# A nanobody against an Alicyclobacillus UspA domain protein

Target, a UspA domain-containing protein from Alicyclobacillus: MERIVVAVDGSETRKLVSMVNTLMDRFEEAELIAIYVSPAETLRFGNVPEHYEQALVERLREHVTHTLWHRLGNRVQFYNERGHPVHTICRAAVKLGANLIVIGSHTQGAVDRMLLGSTSQGVVHRSEIPVLVVKES

Starting nanobody, numbered sequentially along the chain: QVQLQESGGGLVQAGGSLRLSCAASGNISSIKLAGWYRQAPGKEREFVAGILGRFTAYADSVKGRFTISRDNAKNTVYLQMNSLKPEDTAVYYCAARFYDSDAVYWGQGTQVTVSS

Folding the sequences together gives this model.
């Protein structure tokens, strides 16, 4: 196990973080790459591009590296790509040489504790790399 | 098919408070990234507040007075507006991006009028 990708969005649960920590402790030489997928379409105000999304992404980067996985030091990196979440996560994982994708279940609906969200379901369906889904309830 | 519906606007005296809601409906996933924007007559639409997960950002003109929040179970975003000023008078729009779409969705807007 050399490289683990985790999908992040600023709503990481204790369960997700704990599972990633367990994996990183067991695979002491592995690197963690946290990926956030920015929406493909950028918001605009007249002719001035909206920059608040970049500010929120930078806060997420700091949270990943200085709070969630500070103890990993140089073993954690944050990557931000713009695109469709499922396609971008799966493509990036292959490009980065990941051995595992870790993703939280983002559920919605009446029986939502047992359902996968559309991103996690899509990643499980399309990924050529093993996927670990962490149930978040 | 997907709709964002703002509510909670109205007329309020300066110094007062309002709470705006933006509810997402339709066959859509949870909100990924959301924001509140406003447009006063004769002016360009401007950013008010944004939220990504637990992280928030605010325009300087509203920082300390406005609070953005979300309820993922209700797929709803809120804007609590306190210490309102006549300068806050505008149509307020919500915008959202969802986990299962690349598109930005906009609400139709709700009028906020702050009288002196």

The site spans the target's helix from Y52 to H63, the strand at Y36 and V37, and loops around G10, P39, H84 and Q108. All structures and outcomes here are computed, and none has been checked by experiment. Every swap is in the binder, and each mutant is built on and compared with the working design, the best so far.

## CDR1 and CDR2

Q: Do S30D and G50H do anything to binding at all?

A: Yes, they are predicted to weaken it greatly. Binder S30 makes a backbone hydrogen bond to target Q108, while G50 grazes target Y52 and L56. Histidine may crowd that helix, but the mutant cannot be placed reliably, so the cause is uncertain.

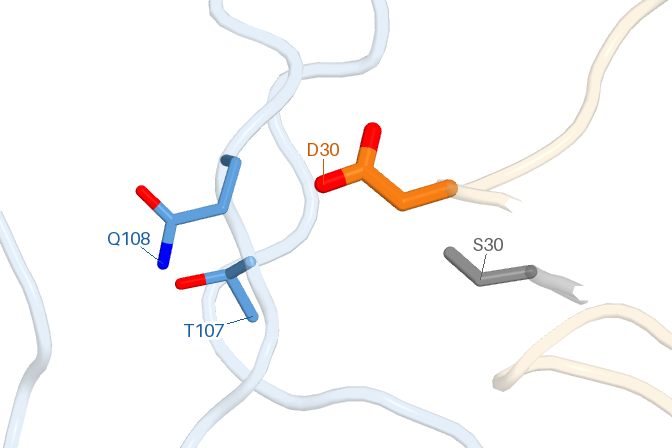
S30D near target T107 and Q108, with the old side chain gray, the new one orange and target residues blue. The close-ups each come from a single predicted structure, whose polar contacts are dashed; a bond that most other predictions lack is treated as absent in the text.

Q: Do G53D and F55L compromise recognition of the target?

A: Yes, predicted recognition suffers badly. Binder G53 skims target D9, G10 and S11, and F55 rests against target G10, R59, L60 and H63. No dependable pose emerges, though aspartate might be repelled by D9 and leucine offers less surface.

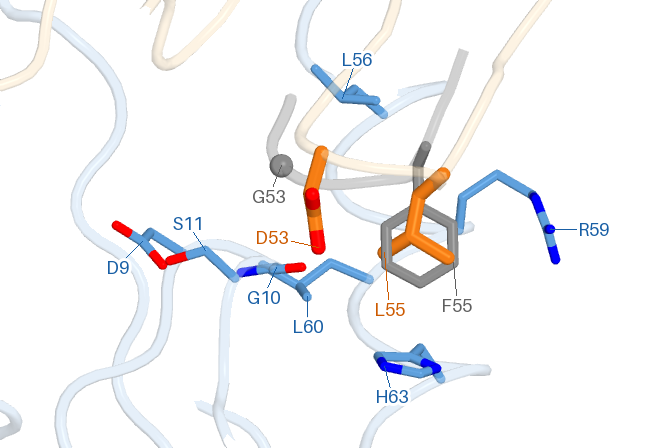
G53D and F55L near target D9, G10, R59, L60 and H63.

Q: What is the expected binding outcome of T56Y?

A: It is likely impaired relative to the starting design, which stays in place. Binder T56 hydrogen-bonds through its backbone to target R59. Tyrosine could in principle do likewise, and with the mutant's position uncertain, the contacts offer no explanation.

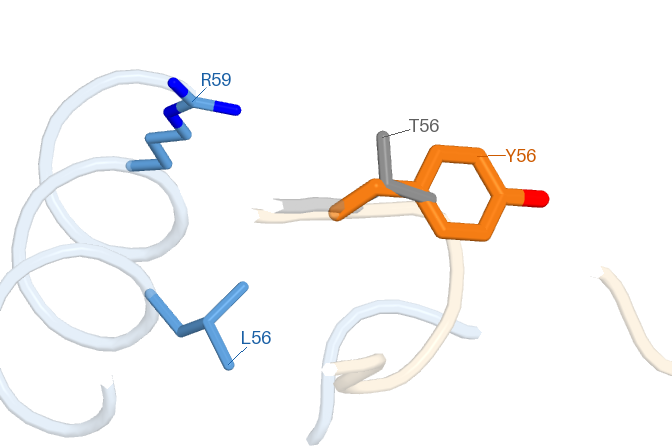
T56Y near target L56 and R59.

Q: Would the S30H and L33V mutant outcompete the working design?

A: No, it is predicted to lose. Binder S30 bonds to target Q108, and L33 leans on target E53. Valine may be too short to reach, but without a trustworthy pose neither swap can be singled out.

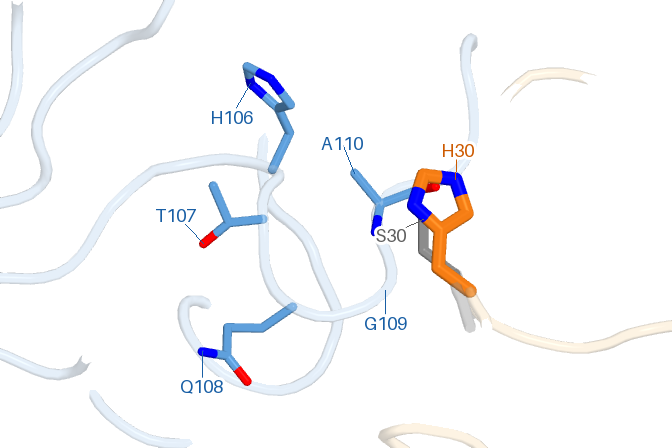
S30H beside the target loop from H106 to A110.

Q: Do I51R and G53H leave binding unchanged?

A: No, predicted binding goes down. Binder I51 only brushes target L56, and G53 lies by the target's G10 loop. Arginine puts charge at a usually buried position and histidine adds bulk, though the new contacts cannot be established.

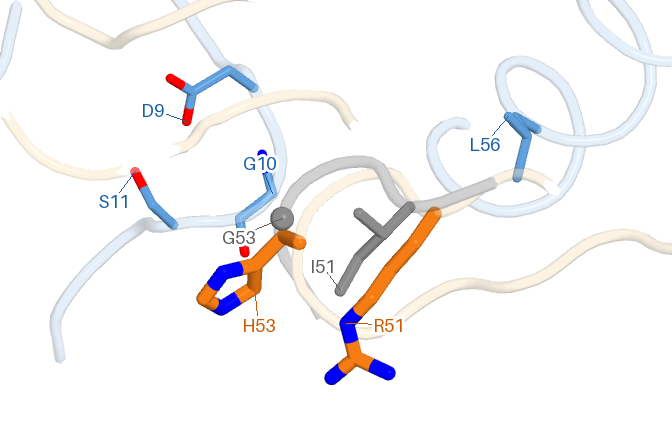
I51R and G53H near target D9, G10, S11 and L56.

Q: Does K32N do anything to binding at all?

A: Yes, it is predicted to strengthen it, and this mutant becomes the working design. Binder K32 lies against target Y36 and bonds to the backbone of target V37, whereas N32 hydrogen-bonds to Y36.

Binder R97 trades its salt bridge with target E53 for bonds to the target backbone at V37 and S38. Binder D102 gains a backbone bond with target A40, while V104 leaves target E41. The shorter, neutral side chain may make room for CDR3.

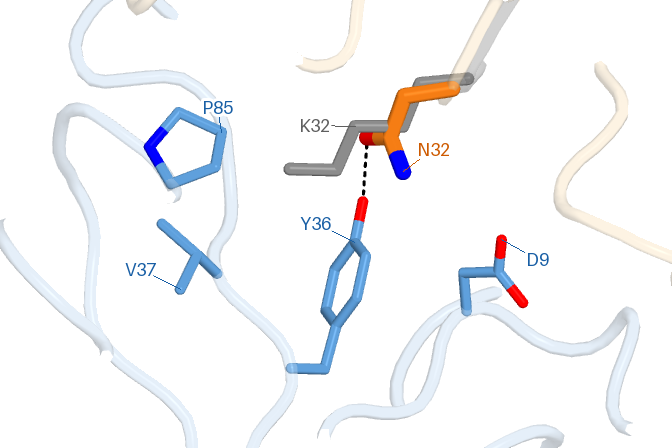
K32N near target Y36 and V37.

## CDR2 and CDR3 across the site

Q: Do G53L, R54Y and D100L compromise recognition?

A: Yes, severely in the prediction. Beside G53, binder R54 bonds to the target backbone at G10 and E12, while D100 makes a backbone bond to target H84 and touches S118. Greasier side chains may suit these loops poorly, but the mutant has no credible placement.

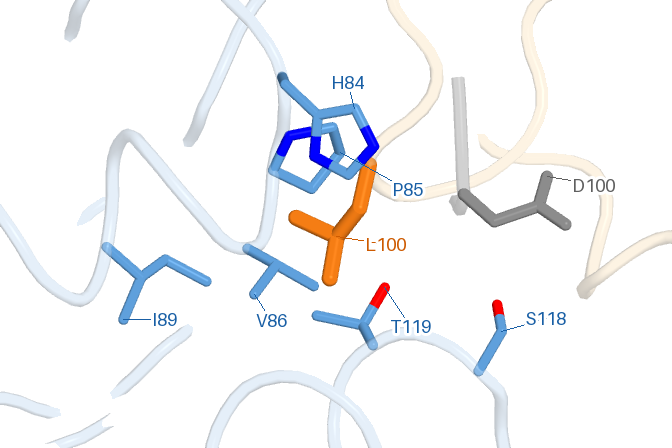
D100L laid onto the earlier design's pose, near target H84, P85 and S118.

Q: How are G53P and Y99H expected to affect binding?

A: It is likely far weaker than the working design's. Binder H99 preserves tyrosine's bonds to target D9 and T119. P53 presses on target G10 and S11, while binder R54 loses its backbone-to-backbone bond with G10 and F55 loses touch with G10. This suggests proline as the cause, without isolating it.

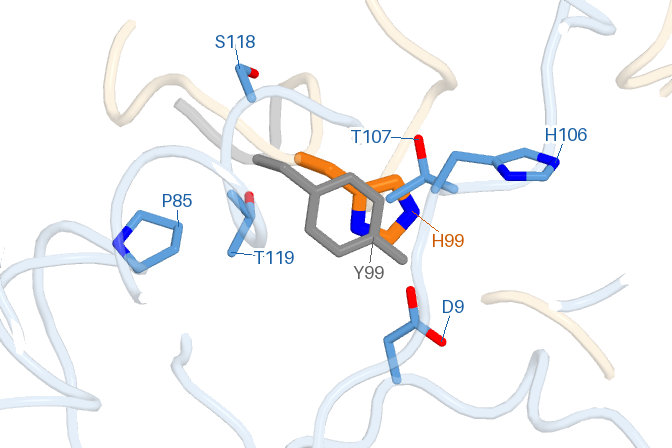
Y99H near target D9, P85 and T119.

Q: Would the F55D, R97Y and D100S mutant outcompete the working design?

A: No, it is predicted to lose heavily. The swaps replace the binder's ring against target L60, the arginine bonding to target V37 and S38, and the aspartate by target H84. A charge beside L60 is plausibly costly, but the pose is too uncertain to tell.

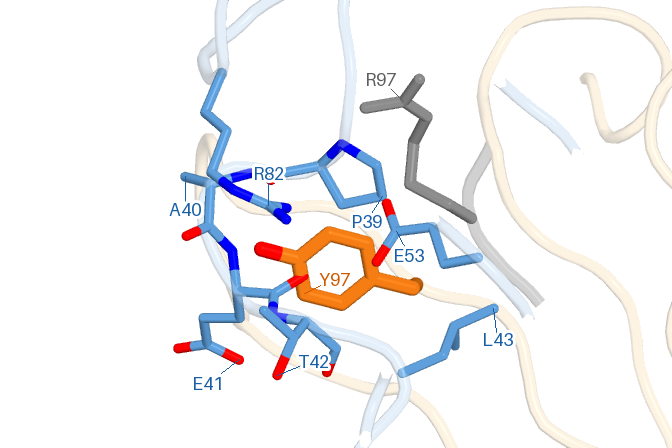
R97Y laid onto the earlier design's pose, near target P39, E41 and E53.

Q: Do G53N and R97T leave binding unchanged?

A: No, predicted binding falls sharply. Binder N53 bonds to the target backbone at D9 and G10, yet R54's backbone-to-backbone bond with G10 disappears again. Binder T97 still touches target P39 but lacks arginine's bonds, and Y99 loses its bond to target T119. The new hydrogen bonds apparently do not repay those displaced.

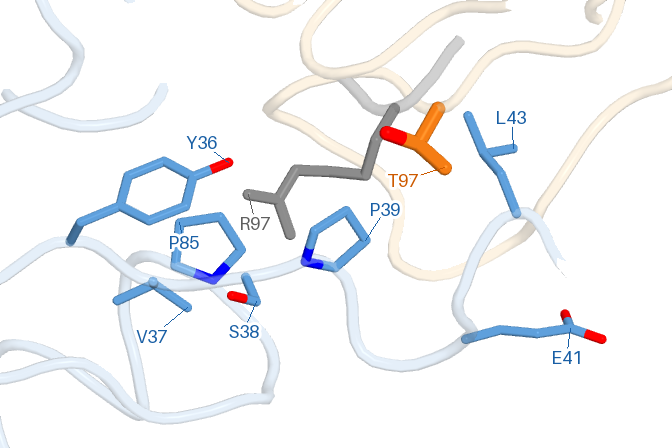
R97T near target V37, S38 and P39.

Q: Do S29K, R54K and T56P do anything to binding at all?

A: Yes, they are predicted to weaken it greatly. Binder K29 loses serine's bond to target S118. K54 keeps the backbone pairing with target G10 but drops arginine's other bonds, and P56 still bonds to target R59. CDR3 loses bonds to target S38, A40 and T119, so the cost may be spread widely.

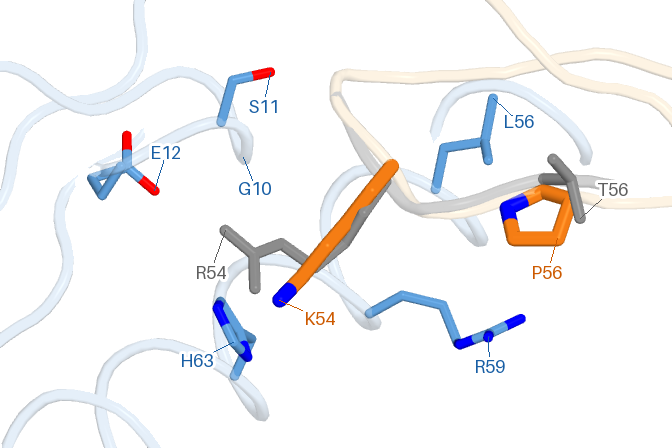
R54K and T56P near target G10, E12, R59 and H63.

## The CDR3 tip and the helix face

Q: Do D100S and D102G compromise recognition?

A: No, predicted recognition improves, and both swaps are carried forward. Binder S100 gives up steady contact with target H84 and S118. G102 loses aspartate's backbone bond with target A40 and merely skirts that loop.

The pose shifts: binder N32 meets target P39, Y37 meets target V48, and R97 exchanges its bonds to the target backbone for the E53 salt bridge. Shedding negative charge near target E41 may help, though neither swap is tested alone.

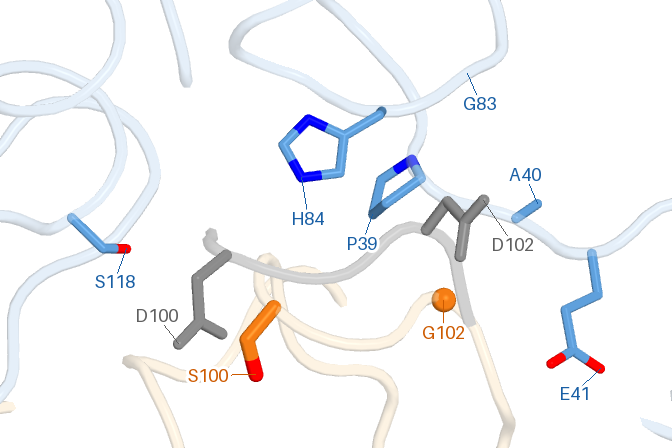
D100S and D102G near target A40, E41, H84 and S118.

Q: What binding outcome is expected from G53A and F55I?

A: Binding is likely impaired. Binder I55 retains phenylalanine's contacts with target R59, L60 and H63, but not G10. A53 sits against target G10 and S11, and binder R54 again loses its backbone pairing with G10. Even a methyl group may be too much at 53.

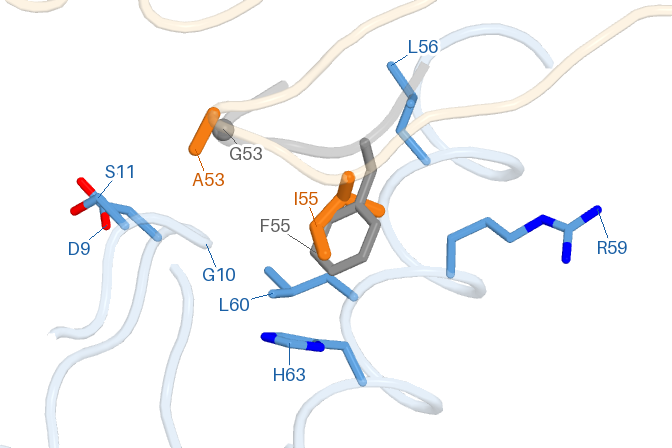
G53A and F55I near target G10, S11, R59, L60 and H63.

Q: Would the S29G and A57L mutant outcompete the working design?

A: Yes, it is predicted to, and it takes over as the working design. Binder position 29 has only glancing contact either way. A57 touches target L56, while L57 reaches target Y52 as well. Covering more of this hydrophobic helix face is a plausible reason, although S29G may contribute.

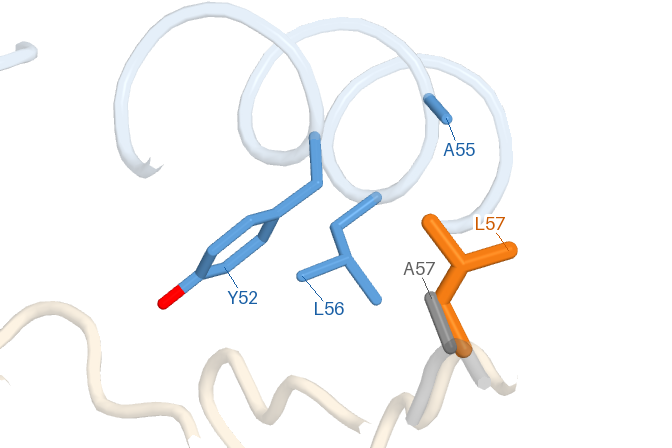
A57L near target Y52, A55 and L56.

## CDR3 and binder positions 54 and 56

Q: Do R97T and V104A leave binding unchanged?

A: No, predicted binding goes down. Binder T97 touches target P39 and L43, escaping the like charge of target R82 but forfeiting the E53 salt bridge. A104 gains a backbone bond to target E41 and loses valine's contact with target L43 and P49. The lost hydrophobic cover may matter.

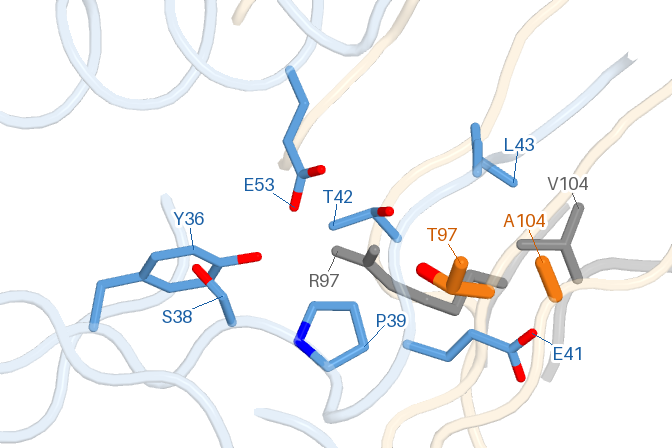
R97T and V104A near target P39, E41, L43 and E53.

Q: Do R54I, R97S and Y99D do anything to binding at all?

A: Yes, they are predicted to strengthen it, and all three join the working design. Binder I54 keeps only the backbone pairing with target G10. S97 stays against target P39, without the salt bridge or the nearby like charge.

Binder Y99 touches target Q108 and G109, whereas D99 bonds to target T119 through both backbone and side chain. The pose shifts, and binder S30 now bonds to target T107. A short hydrogen-bond acceptor seems to suit T119, but the swaps share the credit.

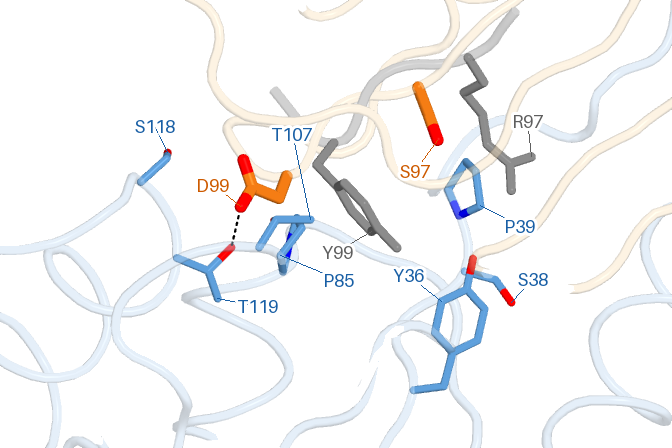
R97S and Y99D near target P39, T107 and T119.

Q: Do T56E and S97V compromise recognition?

A: Yes, in the prediction they do. Binder E56 keeps the backbone bond to target R59, and V97 still touches target P39. However, binder N32 loses a bond to target V37 and V104 leaves P39, hinting at a disturbed fit that neither swap's own contacts explain.

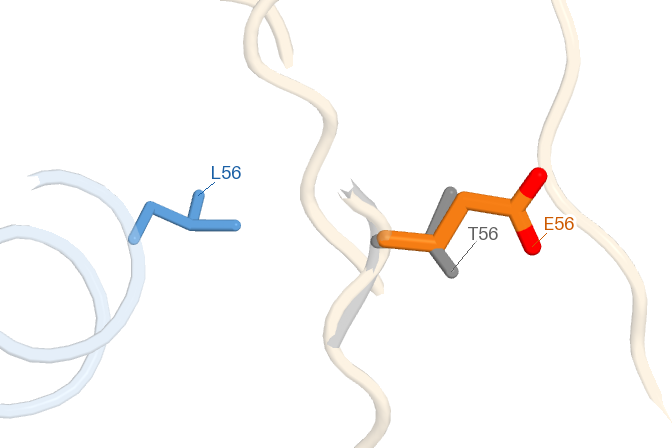
T56E near target L56.

Q: What is the expected binding outcome of I54R and D99Y?

A: It is likely far worse than the working design's. Binder R54 regains its extra bonds to target G10 and E12. Y99 lies against target D9, P85 and Q108 but loses the T119 bonds, while binder S30 and N72 lose bonds to target T107 and Q108. Since S97 remains, the earlier gain appears to need I54, D99 or both.

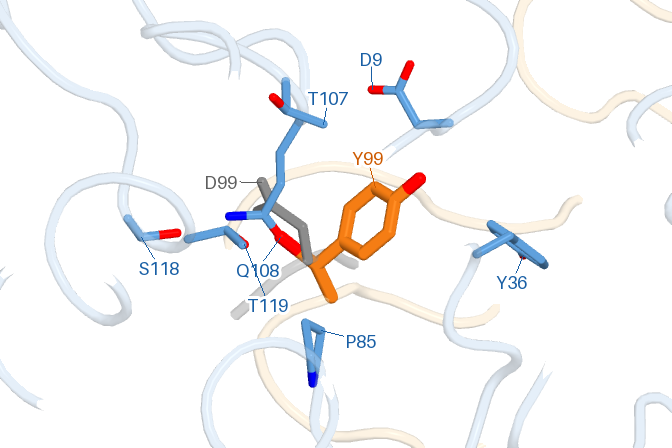
D99Y near target D9, P85, Q108 and T119.

## The whole interface

The best design carries S29G, K32N, R54I, A57L, R97S, Y99D, D100S and D102G. It has a confidently modelled interface and is predicted to bind far better than the start.

Final nanobody: QVQLQESGGGLVQAGGSLRLSCAASGNIGSINLAGWYRQAPGKEREFVAGILGIFTLYADSVKGRFTISRDNAKNTVYLQMNSLKPEDTAVYYCAASFDSSGAVYWGQGTQVTVSS

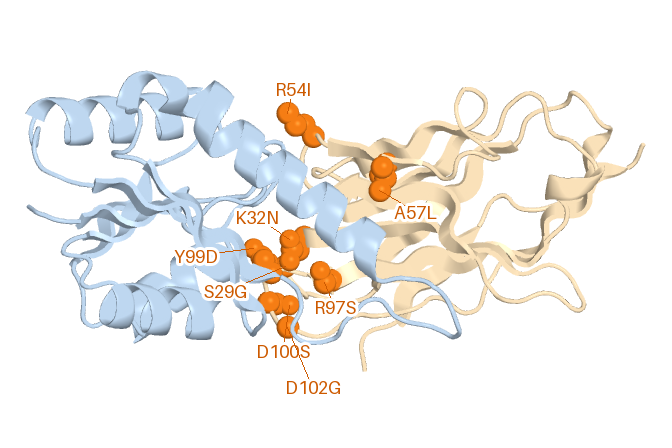
The final complex, with the target pale blue, the binder pale orange and side chains that differ from the start as orange spheres.

The predictions favor hydrophobic cover on the target's Y52 to H63 helix, from binder F47, L52, F55 and L57. Binder L33, V104 and W106 likewise cover the target stretch from P39 to F45.

Elsewhere they favor short polar side chains: binder N32 for target Y36, S30 for target T107 and D99 for target T119. Small residues at binder 97, 100 and 102 suit the final pose. Backbone bonds link binder 54, 56, 100 and 102 to target G10, R59, H84 and A40, respectively. Among the retained swaps, only K32N is shown to help alone.

The predictions argue against replacing binder F55 or T56, and above all G53. Every mutant with a side chain at 53 loses, though always alongside other swaps. Wherever such a mutant can be placed, the neighboring backbone pairing with target G10 is gone, so this loop appears to want glycine facing it.